Biochemist: The target is the transcriptional activator HlyU: MFHCIVLDMSKLENTNIKVSSSSLNELQTRAASVAEQLALLSNTNRLLVLCHLLEGEQSVGDLQSQLELSQSALSQHLSKLRDAGMVATRRDRQTIFYRIADPRVQEMMEALYRIYCV

The starting design is an antibody Fv: VH: QVQLVQSGAEVKKPGASVKVSCKASGYTFTDYYINWVRQAPGQGLEWMGWINPGIGLMNYAQKVQGRVTMTADTSTSTAYMDLRSLRSDDTAVYYCARMGSSSSEPYTRRMDVWGQGTTVTVSS VL: DIVMTQTPLSLSVTPGQPASISCKSSQSLLDREGINELYWYLQKPGQPPQLLIYEASNRASGVPDRFSGSGSGTDFTLKISRVEAEDVGIYYCMQNLLYPLTFGQGTKVEIK

How does it sit?

Structural biologist: Mainly against the target's C-terminal helix. Numbering each chain sequentially, heavy-chain loops meet target Gln106, Glu107, Glu110, Tyr113 and Arg114, while light-chain loops cover Ala101 to Arg104 and reach Ser33 and Gln37. All structures and binding outcomes here are predictions, untested by experiment.

Biochemist: Light-chain Asn96 grazes target Pro103. Does N96M bind more strongly or more weakly than the parent, our best design so far?

Structural biologist: Neither; it is predicted to bind equivalently. Methionine also just grazes Pro103, and some contacts fade elsewhere. The parent stays.

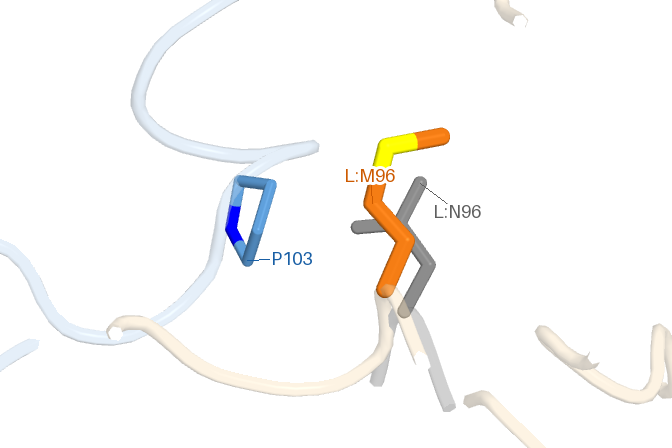
Light-chain N96M by target Pro103, with the old side chain gray, the new one orange and the target blue. Only one of the repeated predictions is pictured each time, with dashes for its possible hydrogen bonds; a bond that most other predictions lack is treated as absent in the text.

Biochemist: Light-chain Leu97 brushes target Ala101, Asp102 and Pro103. Does L97S strengthen binding?

Structural biologist: No, predicted binding stays about the same, so it is dropped. Serine brushes the same residues, suggesting leucine's bulk contributes little.

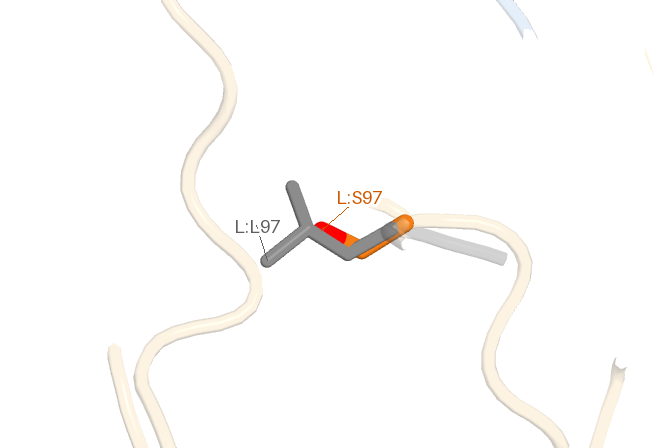
Light-chain L97S, with no target residue near enough to draw.

Biochemist: Heavy-chain Tyr33 lies against target Glu107 and Glu110, hydrogen-bonding to the latter, and heavy-chain Tyr107 hydrogen-bonds to Glu107. Do Y33N and Y107W give the target a stronger partner?

Structural biologist: No, a much weaker one in the model, with no reliable placement. Both glutamates lose a tyrosine partner, but either mutation could be responsible.

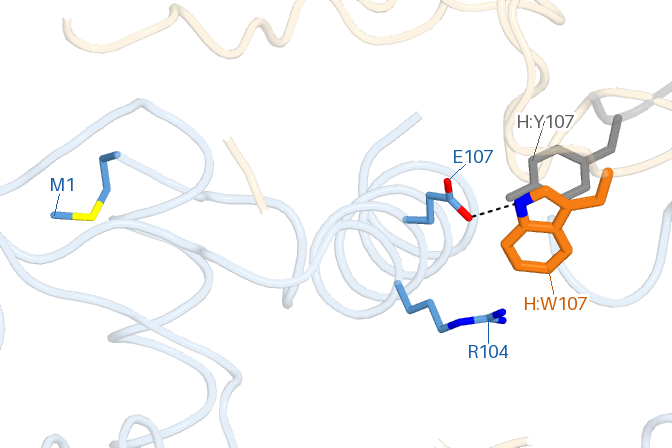
Heavy-chain Y107W with target Arg104 and Glu107.

Biochemist: Heavy-chain Ser102 skims target Glu107, Ala111 and Arg114, and light-chain Leu98 rests on Ala101. How do S102M and L98W change affinity?

Structural biologist: Predicted affinity is unchanged. Methionine settles on Ala111 and tryptophan spreads over Gly85, Ala88, Ala101 and Asp102, yet the extra contact brings no evident benefit. Neither is kept.

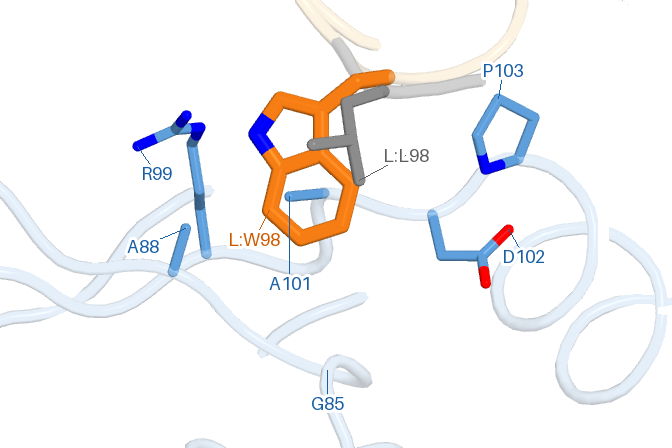
Light-chain L98W with target Gly85, Ala88, Ala101 and Asp102.

Biochemist: Back to light-chain Leu97, at the edge of target Ala101 to Pro103. Does L97A reduce affinity?

Structural biologist: No, predicted affinity rises, making this the parent. Alanine hardly reaches Asp102 and Pro103, while light-chain Glu33 now meets target Arg104. The contacts don't explain why alanine helps when serine doesn't.

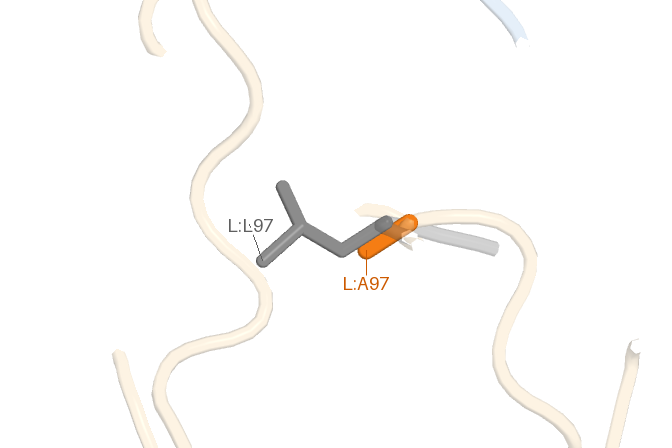
Light-chain L97A, with no target residue near enough to draw.

Biochemist: Light-chain Asn96 still only grazes target Pro103. Is the N96D mutant stronger or weaker?

Structural biologist: Stronger, by prediction, and it becomes the parent. Aspartate forms a salt bridge and a backbone hydrogen bond with target Arg104, although some other packing on that arginine is lost. Complementary charge probably supplies what asparagine and methionine cannot. Heavy-chain Ser102 also gains a hydrogen bond to target Arg114.

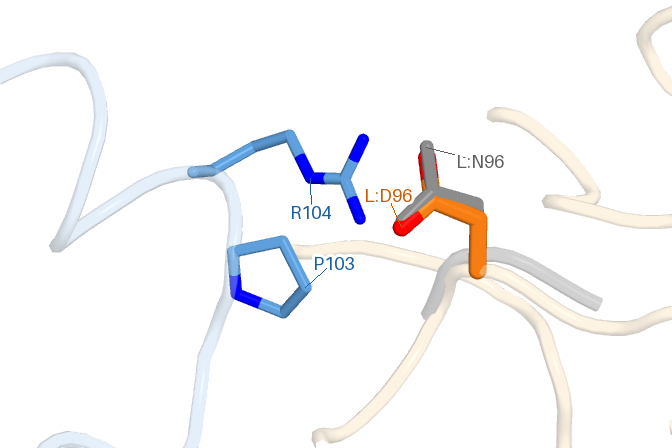
Light-chain N96D with target Pro103 and Arg104.

Biochemist: Heavy-chain Tyr33 hydrogen-bonds to target Glu110, and heavy-chain Arg109 pairs with Glu107 while lying near positively charged Arg104. Do Y33P and R109N strengthen binding?

Structural biologist: No, predicted binding gets far weaker, and the model finds no convincing arrangement. Any relief of repulsion is probably outweighed by losing the hydrogen bond, the salt bridge or both.

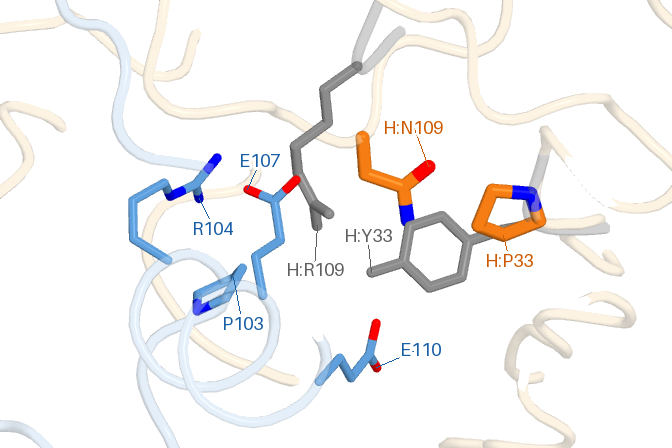
Heavy-chain R109N and Y33P, overlaid on the parent's pose, with target Arg104, Glu107 and Glu110.

Biochemist: Heavy-chain Tyr33 and Ser102 hydrogen-bond to target Glu110 and Arg114, respectively. Do Y33P and S102V make a stronger partner?

Structural biologist: No, a far weaker one is predicted, again without a dependable pose. Neither new side chain can hydrogen-bond. Tyr33 is the likelier cause, since the mutant with methionine at 102 held steady.

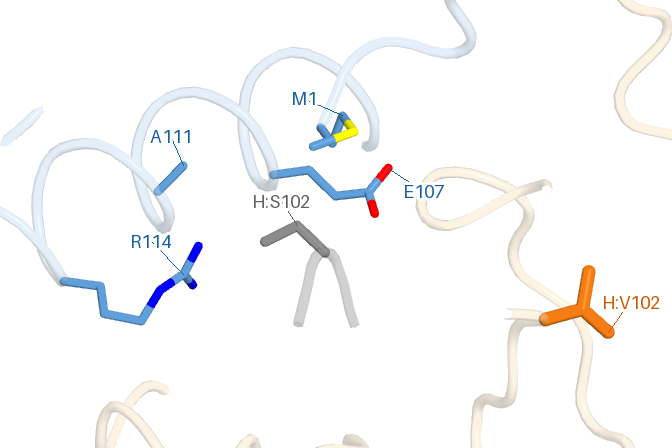
Heavy-chain S102V, overlaid on the parent's pose, with target Glu107, Ala111 and Arg114.

Biochemist: Heavy-chain Ser103 also hydrogen-bonds to target Arg114. How does S103L change affinity?

Structural biologist: It probably leaves computed affinity unchanged, so the parent stays. Leucine lies against Arg114, and that packing may offset the lost bond.

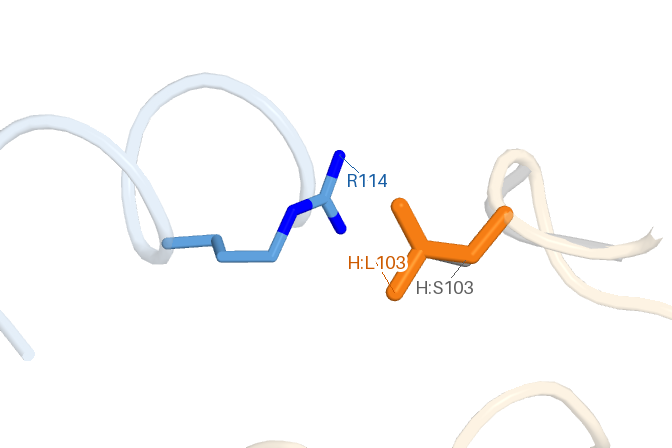
Heavy-chain S103L with target Arg114.

Biochemist: Heavy-chain Asn52 hydrogen-bonds to target Glu110, and light-chain Ile35 brushes Arg30. Do N52V and I35L reduce affinity?

Structural biologist: Yes, predicted affinity drops sharply, and the placement becomes uncertain. Valine cannot donate a side-chain hydrogen bond to Glu110, a likelier cause than the conservative leucine swap, though neither is isolated.

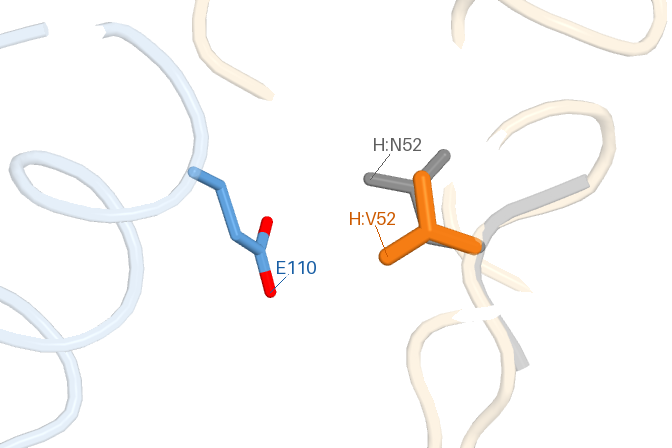
Heavy-chain N52V, overlaid on the parent's pose, with target Glu110.

Biochemist: Light-chain Arg32 contacts target Ser33 and Gln37, hydrogen-bonds to Ala84's backbone and forms a salt bridge with Asp102. Light-chain Tyr99 bonds backbone to backbone with Ala101 and covers Pro103 and Gln106. Is the mutant with R32Y and Y99F stronger or weaker?

Structural biologist: Much weaker, as modelled, and the antibody shifts. Phenylalanine preserves the backbone bond. The new tyrosine keeps Ser33 and Gln37 but loses Ala84 and Asp102, so the missing arginine is the main suspect.

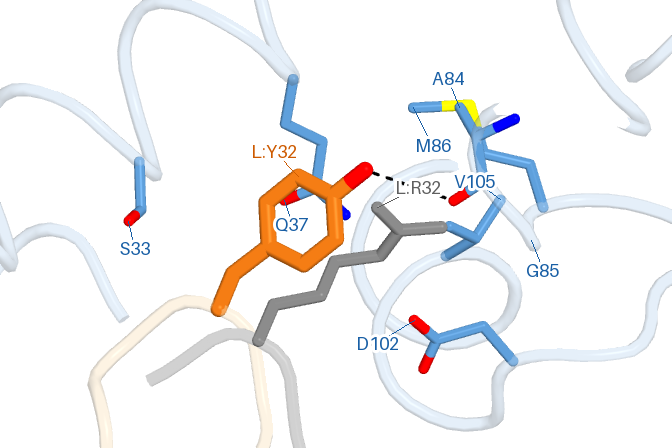
Light-chain R32Y with target Ser33, Gln37, Ala84 and Asp102.

Biochemist: Heavy-chain Tyr33 holds target Glu110, while light-chain Asp31 only skims Arg104. Do Y33D and D31T strengthen binding?

Structural biologist: No, predicted binding falls steeply, with no trustworthy pose. Aspartate would plausibly repel Glu107 and Glu110, and threonine also removes a negative charge near Arg104.

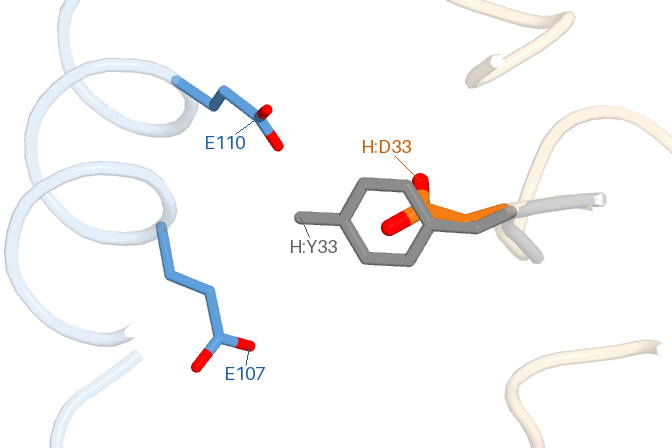
Heavy-chain Y33D, overlaid on the parent's pose, with target Glu107 and Glu110.

Biochemist: Heavy-chain Leu57 rests on target Leu54 and Tyr113, and light-chain Glu33 brushes Cys4 and Arg30. Do L57F and E33N make a stronger partner?

Structural biologist: Yes, a stronger one is predicted, and both are carried forward. Phenylalanine keeps those contacts and adds Glu55, perhaps covering this largely hydrophobic patch better. Asparagine makes only glancing contacts, while neighboring light-chain Arg32 gains packing on target Asp102 and Arg104. Either mutation could account for the gain.

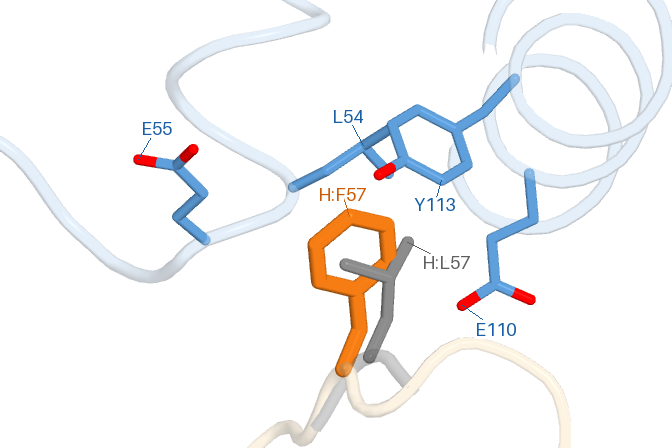
Heavy-chain L57F with target Leu54, Glu55 and Tyr113.

Biochemist: Heavy-chain Ser102 hydrogen-bonds to target Arg114, and light-chain Tyr99 lies along Ala101 to Pro103 and Gln106. How do S102P and Y99F change affinity?

Structural biologist: Predicted affinity holds level, so neither is kept. Proline trades the Arg114 bond for packing on Glu107. Phenylalanine retains tyrosine's contacts and adds Ile100, so the hydroxyl looks dispensable, further implicating R32Y earlier.

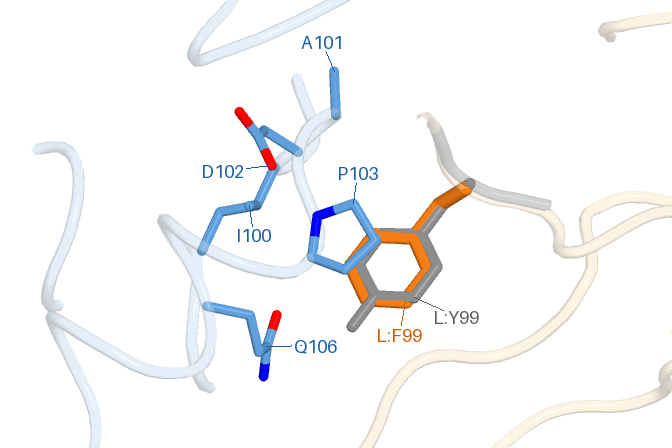
Light-chain Y99F with target Ile100, Ala101, Asp102, Pro103 and Gln106.

Biochemist: Heavy-chain Phe57 covers target Leu54, Glu55 and Tyr113. Does F57W reduce affinity?

Structural biologist: No, modelled affinity seems steady. Tryptophan gives up Glu55 and reaches Met109 and Glu110, and gains and losses elsewhere appear to cancel. Phenylalanine stays.

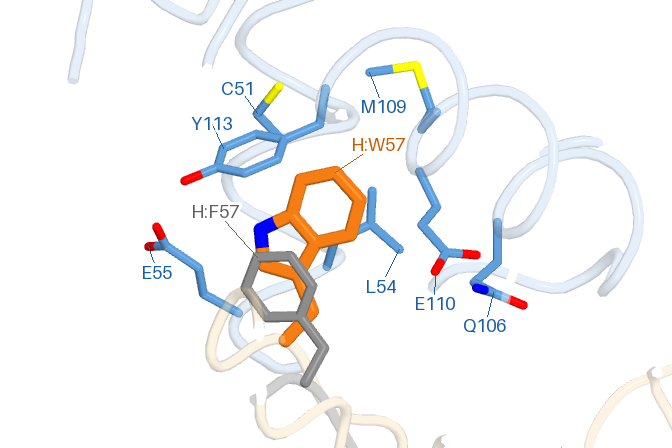
Heavy-chain F57W with target Leu54, Glu55, Met109, Glu110 and Tyr113.

Biochemist: Heavy-chain Tyr33 packs against and hydrogen-bonds to target Glu110. Is Y33S alone stronger or weaker?

Structural biologist: Far weaker, by prediction. Serine makes no stable target contact, and heavy-chain Ser103 and Tyr107 lose their bonds to target Arg114 and Glu107. A hydroxyl apparently needs the ring's reach and packing, consistent with the losses in every other Tyr33 mutant.

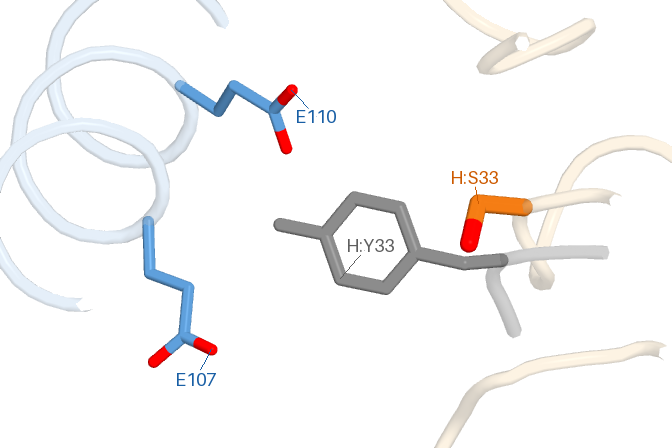
Heavy-chain Y33S with target Glu107 and Glu110.

Biochemist: Which design comes out best?

Structural biologist: The one with heavy-chain L57F and light-chain E33N, N96D and L97A. It is predicted to bind far better than the start, with moderate confidence in the interface.

Its sequence is: VH: QVQLVQSGAEVKKPGASVKVSCKASGYTFTDYYINWVRQAPGQGLEWMGWINPGIGFMNYAQKVQGRVTMTADTSTSTAYMDLRSLRSDDTAVYYCARMGSSSSEPYTRRMDVWGQGTTVTVSS VL: DIVMTQTPLSLSVTPGQPASISCKSSQSLLDRNGINELYWYLQKPGQPPQLLIYEASNRASGVPDRFSGSGSGTDFTLKISRVEAEDVGIYYCMQDALYPLTFGQGTKVEIK

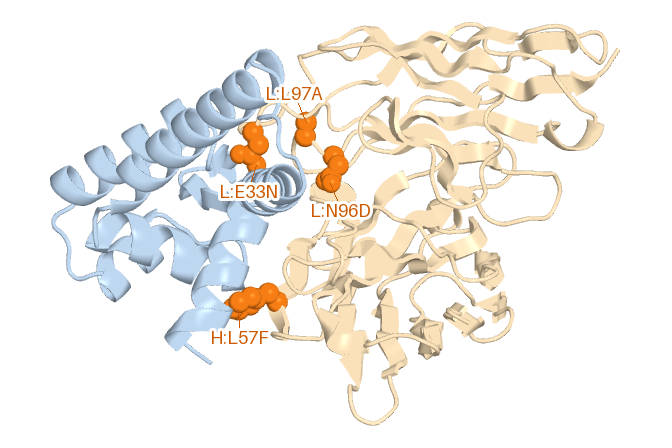
The final complex, with the target pale blue, the antibody pale orange and the mutated side chains as orange spheres.

Biochemist: What does this target want from a binder?

Structural biologist: The predictions favor hydrogen-bond donors for its glutamates: heavy-chain Tyr33 above all, with Asn52, at Glu110, and probably Tyr107 and Arg109 at Glu107. Target Arg104 suits acidic partners, notably light-chain Asp96 alongside Asp31 and Glu37, while Asp102 appears to want light-chain Arg32.

They also favor alanine at light-chain 97 and accept either tyrosine or phenylalanine at light-chain 99, whose backbone pairs with target Ala101. An aromatic ring at heavy-chain 57 fits over target Leu54 and Tyr113, and heavy-chain 102 and 103 tolerate some variation. They argue against shortening heavy-chain Tyr33, stripping polar partners from the acidic residues, or adding bulk merely to touch more surface.